# A helical minibinder against a bacterial four-helix bundle copper-binding protein

The surface that this binder covers is formed by helices of a bacterial four-helix bundle copper-binding protein and by its short C-terminal tail. Like many helical surfaces, it mixes charged side chains with nonpolar ones.

Target sequence: MAEAIIKSMESCIEDCLACVKACNECYDACLGETHIDKMRDCIRLDRECADLCAFTAQALTMRSSYRGELALLCAEACQRCGEACAKHEHEHCRRCAEACFKCAESCLKLARELSALQMDAAHA

Starting binder, 83 residues: SELDRLERRVRELAADFERNKGRANTDSLERMVRKMEEALRVYRFALRQARRNPGTRAEIEADVRDQLRVLARKLDEFKRAIQ

The predicted pose of the binder on its target:
């Protein structure tokens, strides 16, 4: 595996774990908001994003054969969660959006690199 | 714009690929079909991200441009293999 992919995997794992933490914290904080009805999208997406990031971090650490598909799915989930949280000015939403956008970028970068590597391997 | 040209290129490659993918008839060709499908999905998402994240747009556009050249060459190889 190319050295660039190894570095991208390490960054993606770290960002996924930070995203798990931020999304779980945001999930809990959203449930404590006075107007919980305004937080429905954040609550749902926080739960989904945290679960996907946790699974993805485990799968990347184990060098799963599904690394590319999981990285792309995780990037999409993190992007959606970050966008939903960015609509709100609560500190927990800001932290969650920041972690989600960073994770989406890391996961997408890894997905692009794995796609390029897999195209070369299929050629061989 | 560069984004518009790259999106058009992705659509052209996807259409060309779709017209030919059903003719794969070996395990190696089927693996290539799956890898091309994955690559096209990755590039579509990458271009959406470039629109939403101006700070990384130039980097993403350059990467997608380079990878579309590789994909186009592999698509030509695939079409020759199924003839």

All structures and binding outcomes described here are computed predictions, not laboratory measurements. Each candidate is made by swapping binder residues in the running best, initially the starting design, and is compared with it.

## Candidate 1: D to L at position 63

With D to L at position 63, predicted affinity falls. The swap replaces an acid on the binder's third helix with a nonpolar side chain. Neither version has a reliable placement on the target, so contacts cannot explain the decline.

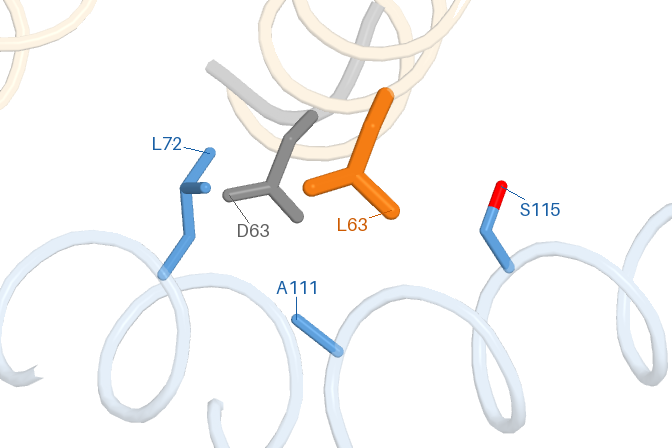
D to L at position 63 near target L72, A111 and S115, with the old binder laid onto the new pose (old side chain gray, new orange, target residues blue). Only one of the repeated predictions is pictured each time, with dashes for its possible hydrogen bonds; a bond that most other predictions lack is treated as absent in the text.

## Candidate 2: E to D at position 38, R to D at position 41

Carrying E to D at position 38 and R to D at position 41, the modelled complex appears less stable than the running best. On the binder's second helix, one acid shortens and a positive charge turns negative. The binding geometry remains uncertain.

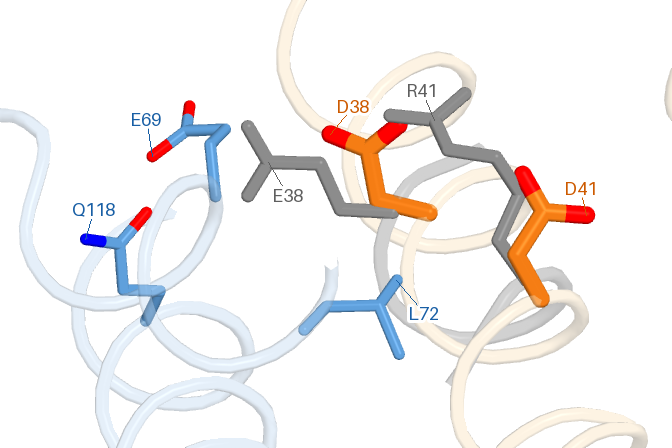
E to D at position 38 and R to D at position 41, with target E69, L72 and Q118.

## Candidate 3: K to Y at position 35, N to L at position 53

Together, K to Y at position 35 and N to L at position 53 are a predicted setback for binding. An aromatic ring on the second helix and a leucine in a loop add nonpolar surface, but no definite interface emerges.

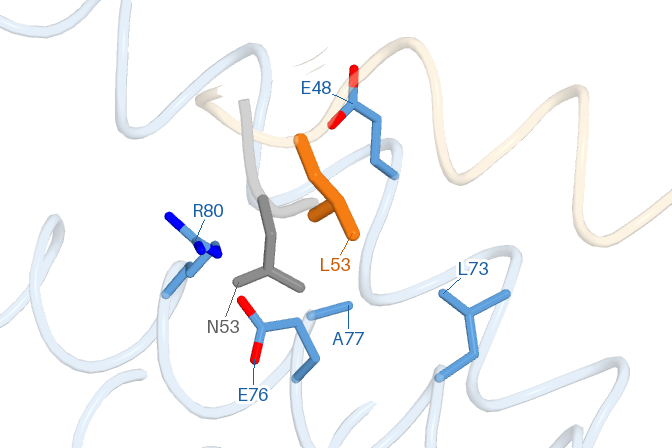
N to L at position 53 near target L73, E76 and R80, with the old binder laid onto the new pose.

## Candidate 4: K to Q at position 74, E to L at position 77

The prediction for K to Q at position 74 with E to L at position 77 is impaired binding. Both swaps remove charges from the third helix. Without a dependable pose, the cause stays open.

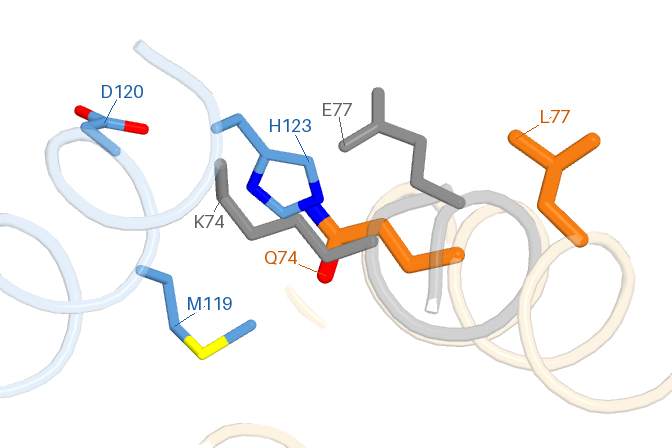
K to Q at position 74 and E to L at position 77, with target M119, D120 and H123.

## Candidate 5: K to M at position 35, N to S at position 53

With K to M at position 35 and N to S at position 53, computed affinity drops. Methionine keeps much of lysine's reach without its charge, and serine shortens the loop side chain. The binder still finds no clear seat.

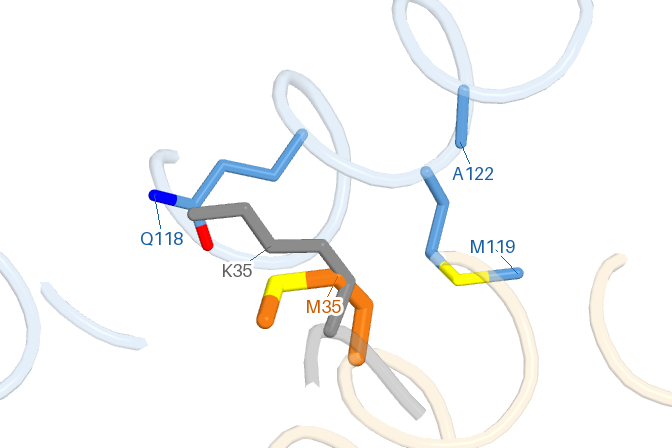
K to M at position 35, with target Q118, M119 and A122.

## Candidate 6: K to H at position 35, R to T at position 52

Carrying K to H at position 35 and R to T at position 52, the modelled complex appears about as stable as the running best. Two long, basic side chains on the second helix become shorter polar ones, and the placement stays unresolved. The starting design is retained.

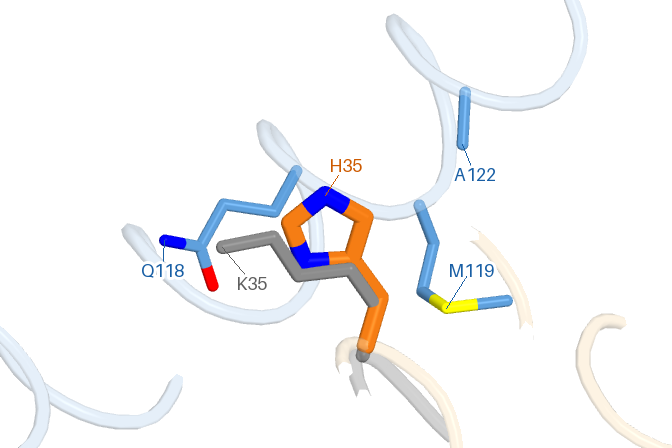
K to H at position 35, with target Q118, M119 and A122.

## Candidate 7: K to I at position 35, E to F at position 38

Introduced together, K to I at position 35 and E to F at position 38 are a large predicted improvement. The binder now adopts a defined pose. Its I35 rests against target Q118 and M119, while F38, about one helical turn away, covers target G68, E69, L72 and S115.

Two charged side chains have become a nonpolar ridge, which is probably easier to bury. Glycine and serine on the target may also leave room for a ring to lie beside its L72. Neither swap can take sole credit, and both enter the new running best.

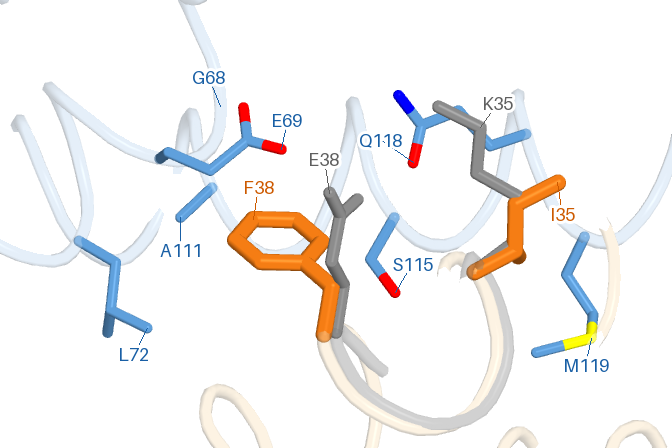
K to I at position 35 and E to F at position 38, with target G68, E69, L72, S115, Q118 and M119.

## Candidate 8: E to G at position 77

The prediction for E to G at position 77 is essentially unaltered binding. Neither residue holds a lasting contact with the target, which may explain why this third-helix site tolerates even glycine, a poor helix former. The swap is not kept.

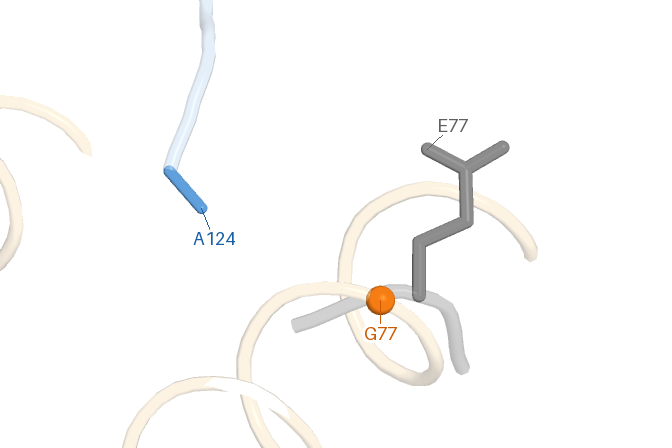
E to G at position 77, with target A124.

## Candidate 9: K to I at position 74, F to Y at position 78

With K to I at position 74 and F to Y at position 78, predicted affinity falls sharply. In the running best, binder K74 lies against target M119 and hydrogen-bonds to the backbone of A122, while binder F78 meets target H123 and A124. Isoleucine's side chain cannot make that bond, and tyrosine adds a hydroxyl that needs a partner or water. Either could explain why the pose becomes uncertain.

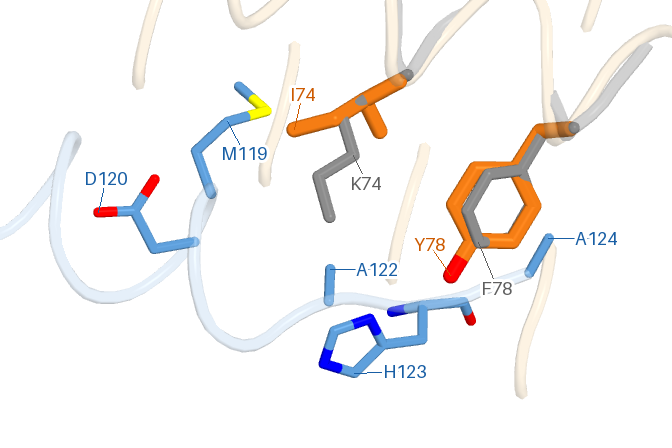
K to I at position 74 and F to Y at position 78, laid onto the earlier pose near target M119, A122, H123 and A124.

## Candidate 10: V to I at position 42

Carrying V to I at position 42, the modelled complex appears far less stable than the running best. Both side chains reach from the second helix to target L72, A111 and R112, and binder R41 even gains a salt bridge to target E76. The contacts do not explain the loss, though the extra carbon may crowd a snug site.

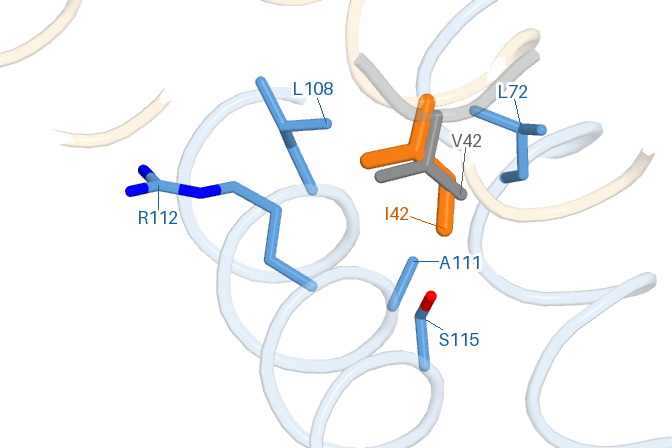
V to I at position 42, with target L72, A111 and R112.

## Candidate 11: F to V at position 38

In this binder, F to V at position 38 is predicted to be roughly neutral. Of the ring's target partners, valine keeps only E69. Binder F45 also loses target L72, while binder R41 pairs with target E76. A ring thus seems dispensable, although the salt bridge may offset lost packing. The running best keeps F38.

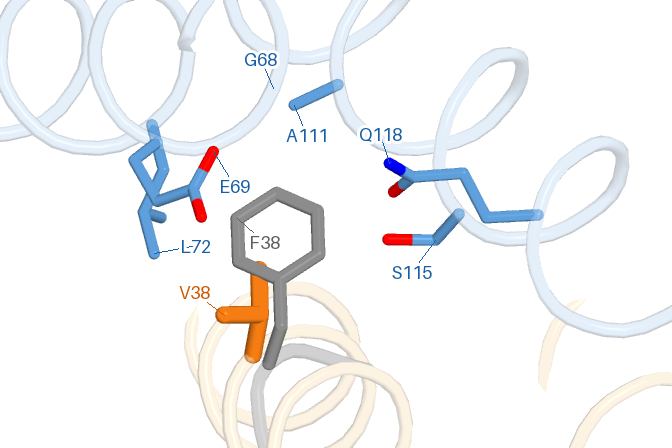
F to V at position 38, with target G68, E69, L72 and S115.

## Candidate 12: V to M at position 42

The prediction for V to M at position 42 is severely impaired binding. Methionine retains target L72, A111 and R112 and reaches L108, and binder R41 again bridges to target E76. Both a branched and a flexible enlargement fare badly, suggesting that fit here matters more than added contact.

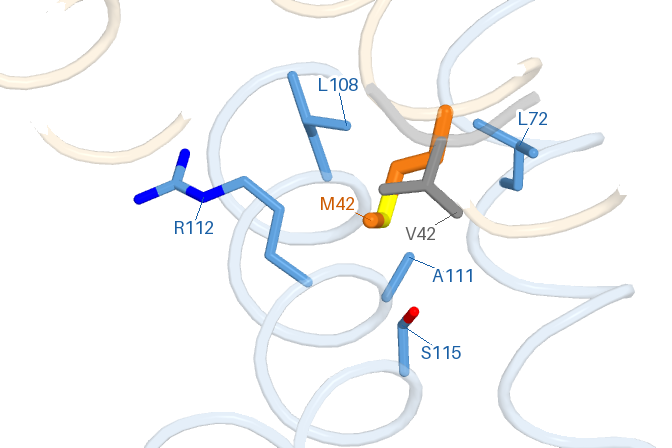
V to M at position 42, with target L72, L108, A111 and R112.

## Candidate 13: F to V at position 78

With F to V at position 78, computed affinity holds about steady. Phenylalanine lies against target H123 and A124, whereas valine only grazes A124. Binder M32 picks up contact with target H123, perhaps compensating. The swap is not carried forward.

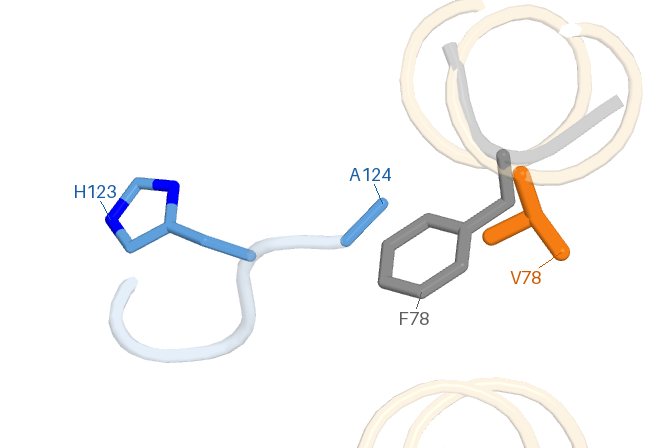
F to V at position 78, with target H123 and A124.

## Candidate 14: M to V at position 36, N to R at position 53

Carrying M to V at position 36 and N to R at position 53, the modelled complex appears much less stable than the running best. In the binder's loop, arginine turns a faint contact with target E105 into packing and a salt bridge. Valine, however, gives up methionine's light touch on target M119.

Binder K74 also loses its hydrogen bond to target A122, and binder F78 leaves target H123 and A124. Releasing the tail plausibly outweighs the new charge pair, though the swaps' effects cannot be separated.

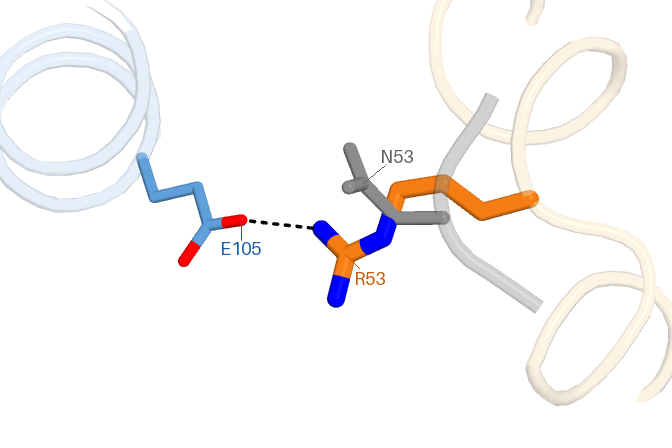
N to R at position 53, with target E105.

## Candidate 15: F to Y at position 38, Q to R at position 49

Together, F to Y at position 38 and Q to R at position 49 are a major predicted setback. Tyrosine adds a hydroxyl to the ring that covers target G68, E69, L72 and S115, and arginine brings charge where glutamine leans on target L108. Either group could be costly to bury, but no trustworthy pose remains to show which.

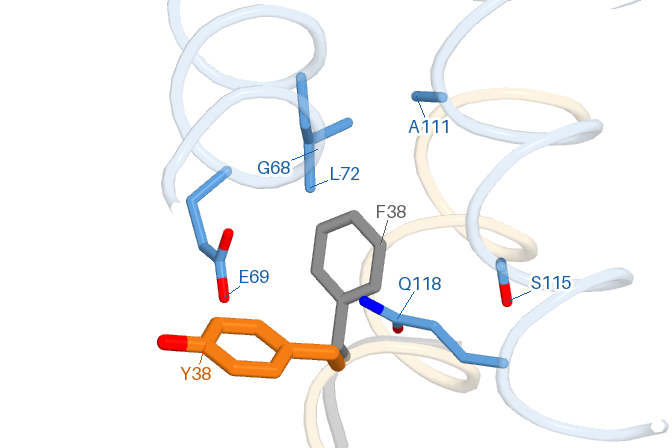
F to Y at position 38, laid onto the earlier pose near target G68, E69, L72 and S115.

## Candidate 16: A to L at position 39, Q to F at position 67

The prediction for A to L at position 39 with Q to F at position 67 is greatly impaired binding. Beforehand, binder A39 skims target S115 and M119, and binder Q67 brushes target A116. With the larger residues, the defined pose disappears. Light contact need not mean spare room, and either swap may hold the helices apart.

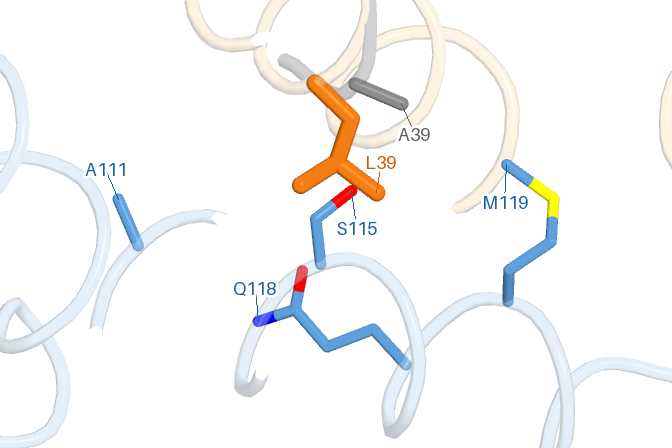
A to L at position 39, laid onto the earlier pose near target S115 and M119.

## Candidate 17: F to D at position 38, K to I at position 74

With F to D at position 38 and K to I at position 74, predicted affinity drops steeply. Aspartate would put negative charge beside target E69 in place of nonpolar packing, and isoleucine again forfeits the hydrogen bond to target A122. Both explanations rest on the earlier pose, since this candidate cannot be placed reliably.

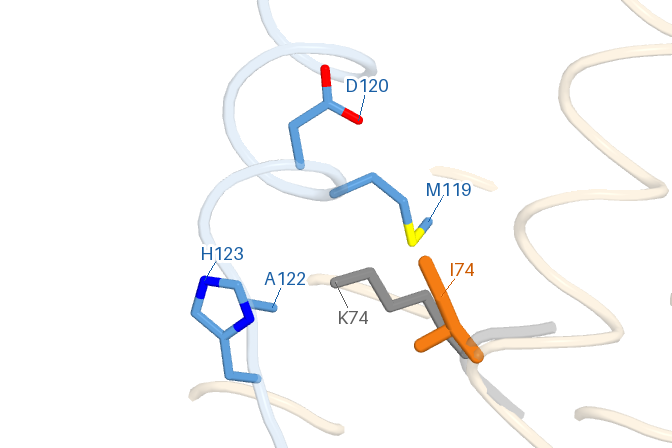
K to I at position 74, laid onto the earlier pose near target M119, D120 and A122.

## Candidate 18: L to F at position 71

Carrying L to F at position 71, the modelled complex appears far more stable than the running best. Both residues reach from the third helix to target M119, but an aromatic face may better suit methionine's polarizable sulfur.

Contacts with the target's tail also change hands. Binder F78 lets go, binder M32 takes up target H123 and A124, and binder L29 joins it on A124. This rearrangement may contribute to the gain. The candidate becomes the running best.

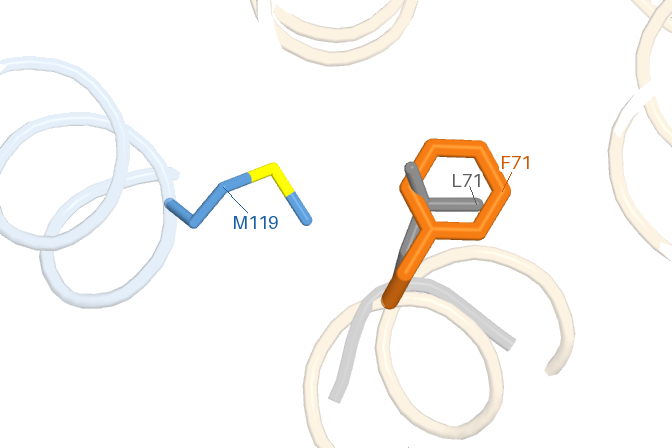
L to F at position 71, with target M119.

## Candidate 19: F to L at position 17, I to K at position 35

Introduced together, F to L at position 17 and I to K at position 35 are a large predicted setback. Where isoleucine packs against target Q118 and M119, lysine scarcely reaches Q118. Binder L29 and M32 leave the tail, with M32 moving to target M119. Binder A46 gains packing against target R112, and binder K74 a salt bridge to target D120, without making up the difference.

Lost nonpolar packing at position 35 is the likelier cause. Position 17, on the first helix, has no persistent target contact in either form, but its swap could affect the binder's fold. Neither is kept.

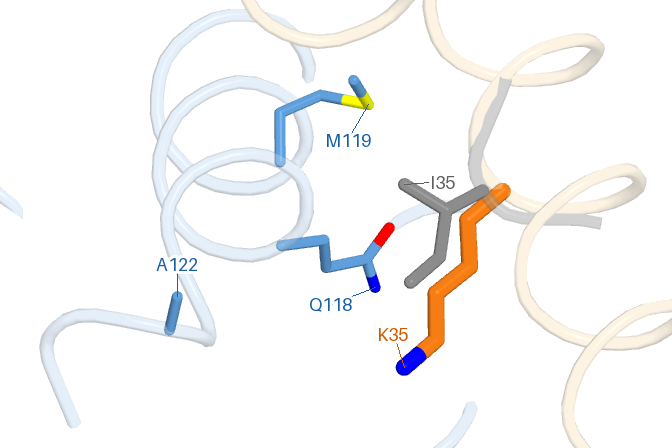
I to K at position 35, with target Q118, M119 and A122.

## The resulting design

Candidate 18 is the best overall, with far better predicted binding than the start and a confidently modelled interface. It carries K to I at position 35, E to F at position 38 and L to F at position 71.

Final sequence: SELDRLERRVRELAADFERNKGRANTDSLERMVRIMEFALRVYRFALRQARRNPGTRAEIEADVRDQLRVFARKLDEFKRAIQ

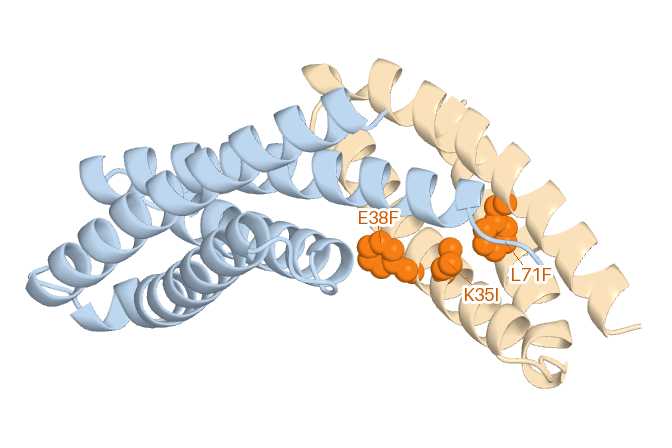
The whole final complex, with the target pale blue, the binder pale orange and the side chains that differ from the start as orange spheres.

## What this target wants from a binder

The predictions favor nonpolar packing around target M119 and L72, supplied by the binder's second and third helices. On the binder, this means isoleucine at position 35, phenylalanine at 71, a compact valine at 42 and a nonpolar residue at 38, where phenylalanine and valine do about equally well. Binder K74 ties down the backbone of the target's tail, while binder L29 and M32 cover its end.

The final model also places binder F45 on target L72, A75, E76 and L108, and hydrogen-bonds binder Q49 to target Q79. Salt bridges join binder R52 to target E83, binder E59 to target K109 and R112, and binder D63 to target R112. Their individual contributions in this pose are untested.

The predictions argue most directly against enlarging binder position 42. Less certainly, because the swaps come in pairs, they disfavor lysine at 35, an acid or hydroxyl at 38, added bulk at 39 and 67, and replacing lysine at 74. They favor preserving the close nonpolar fit over gaining a salt bridge at its expense.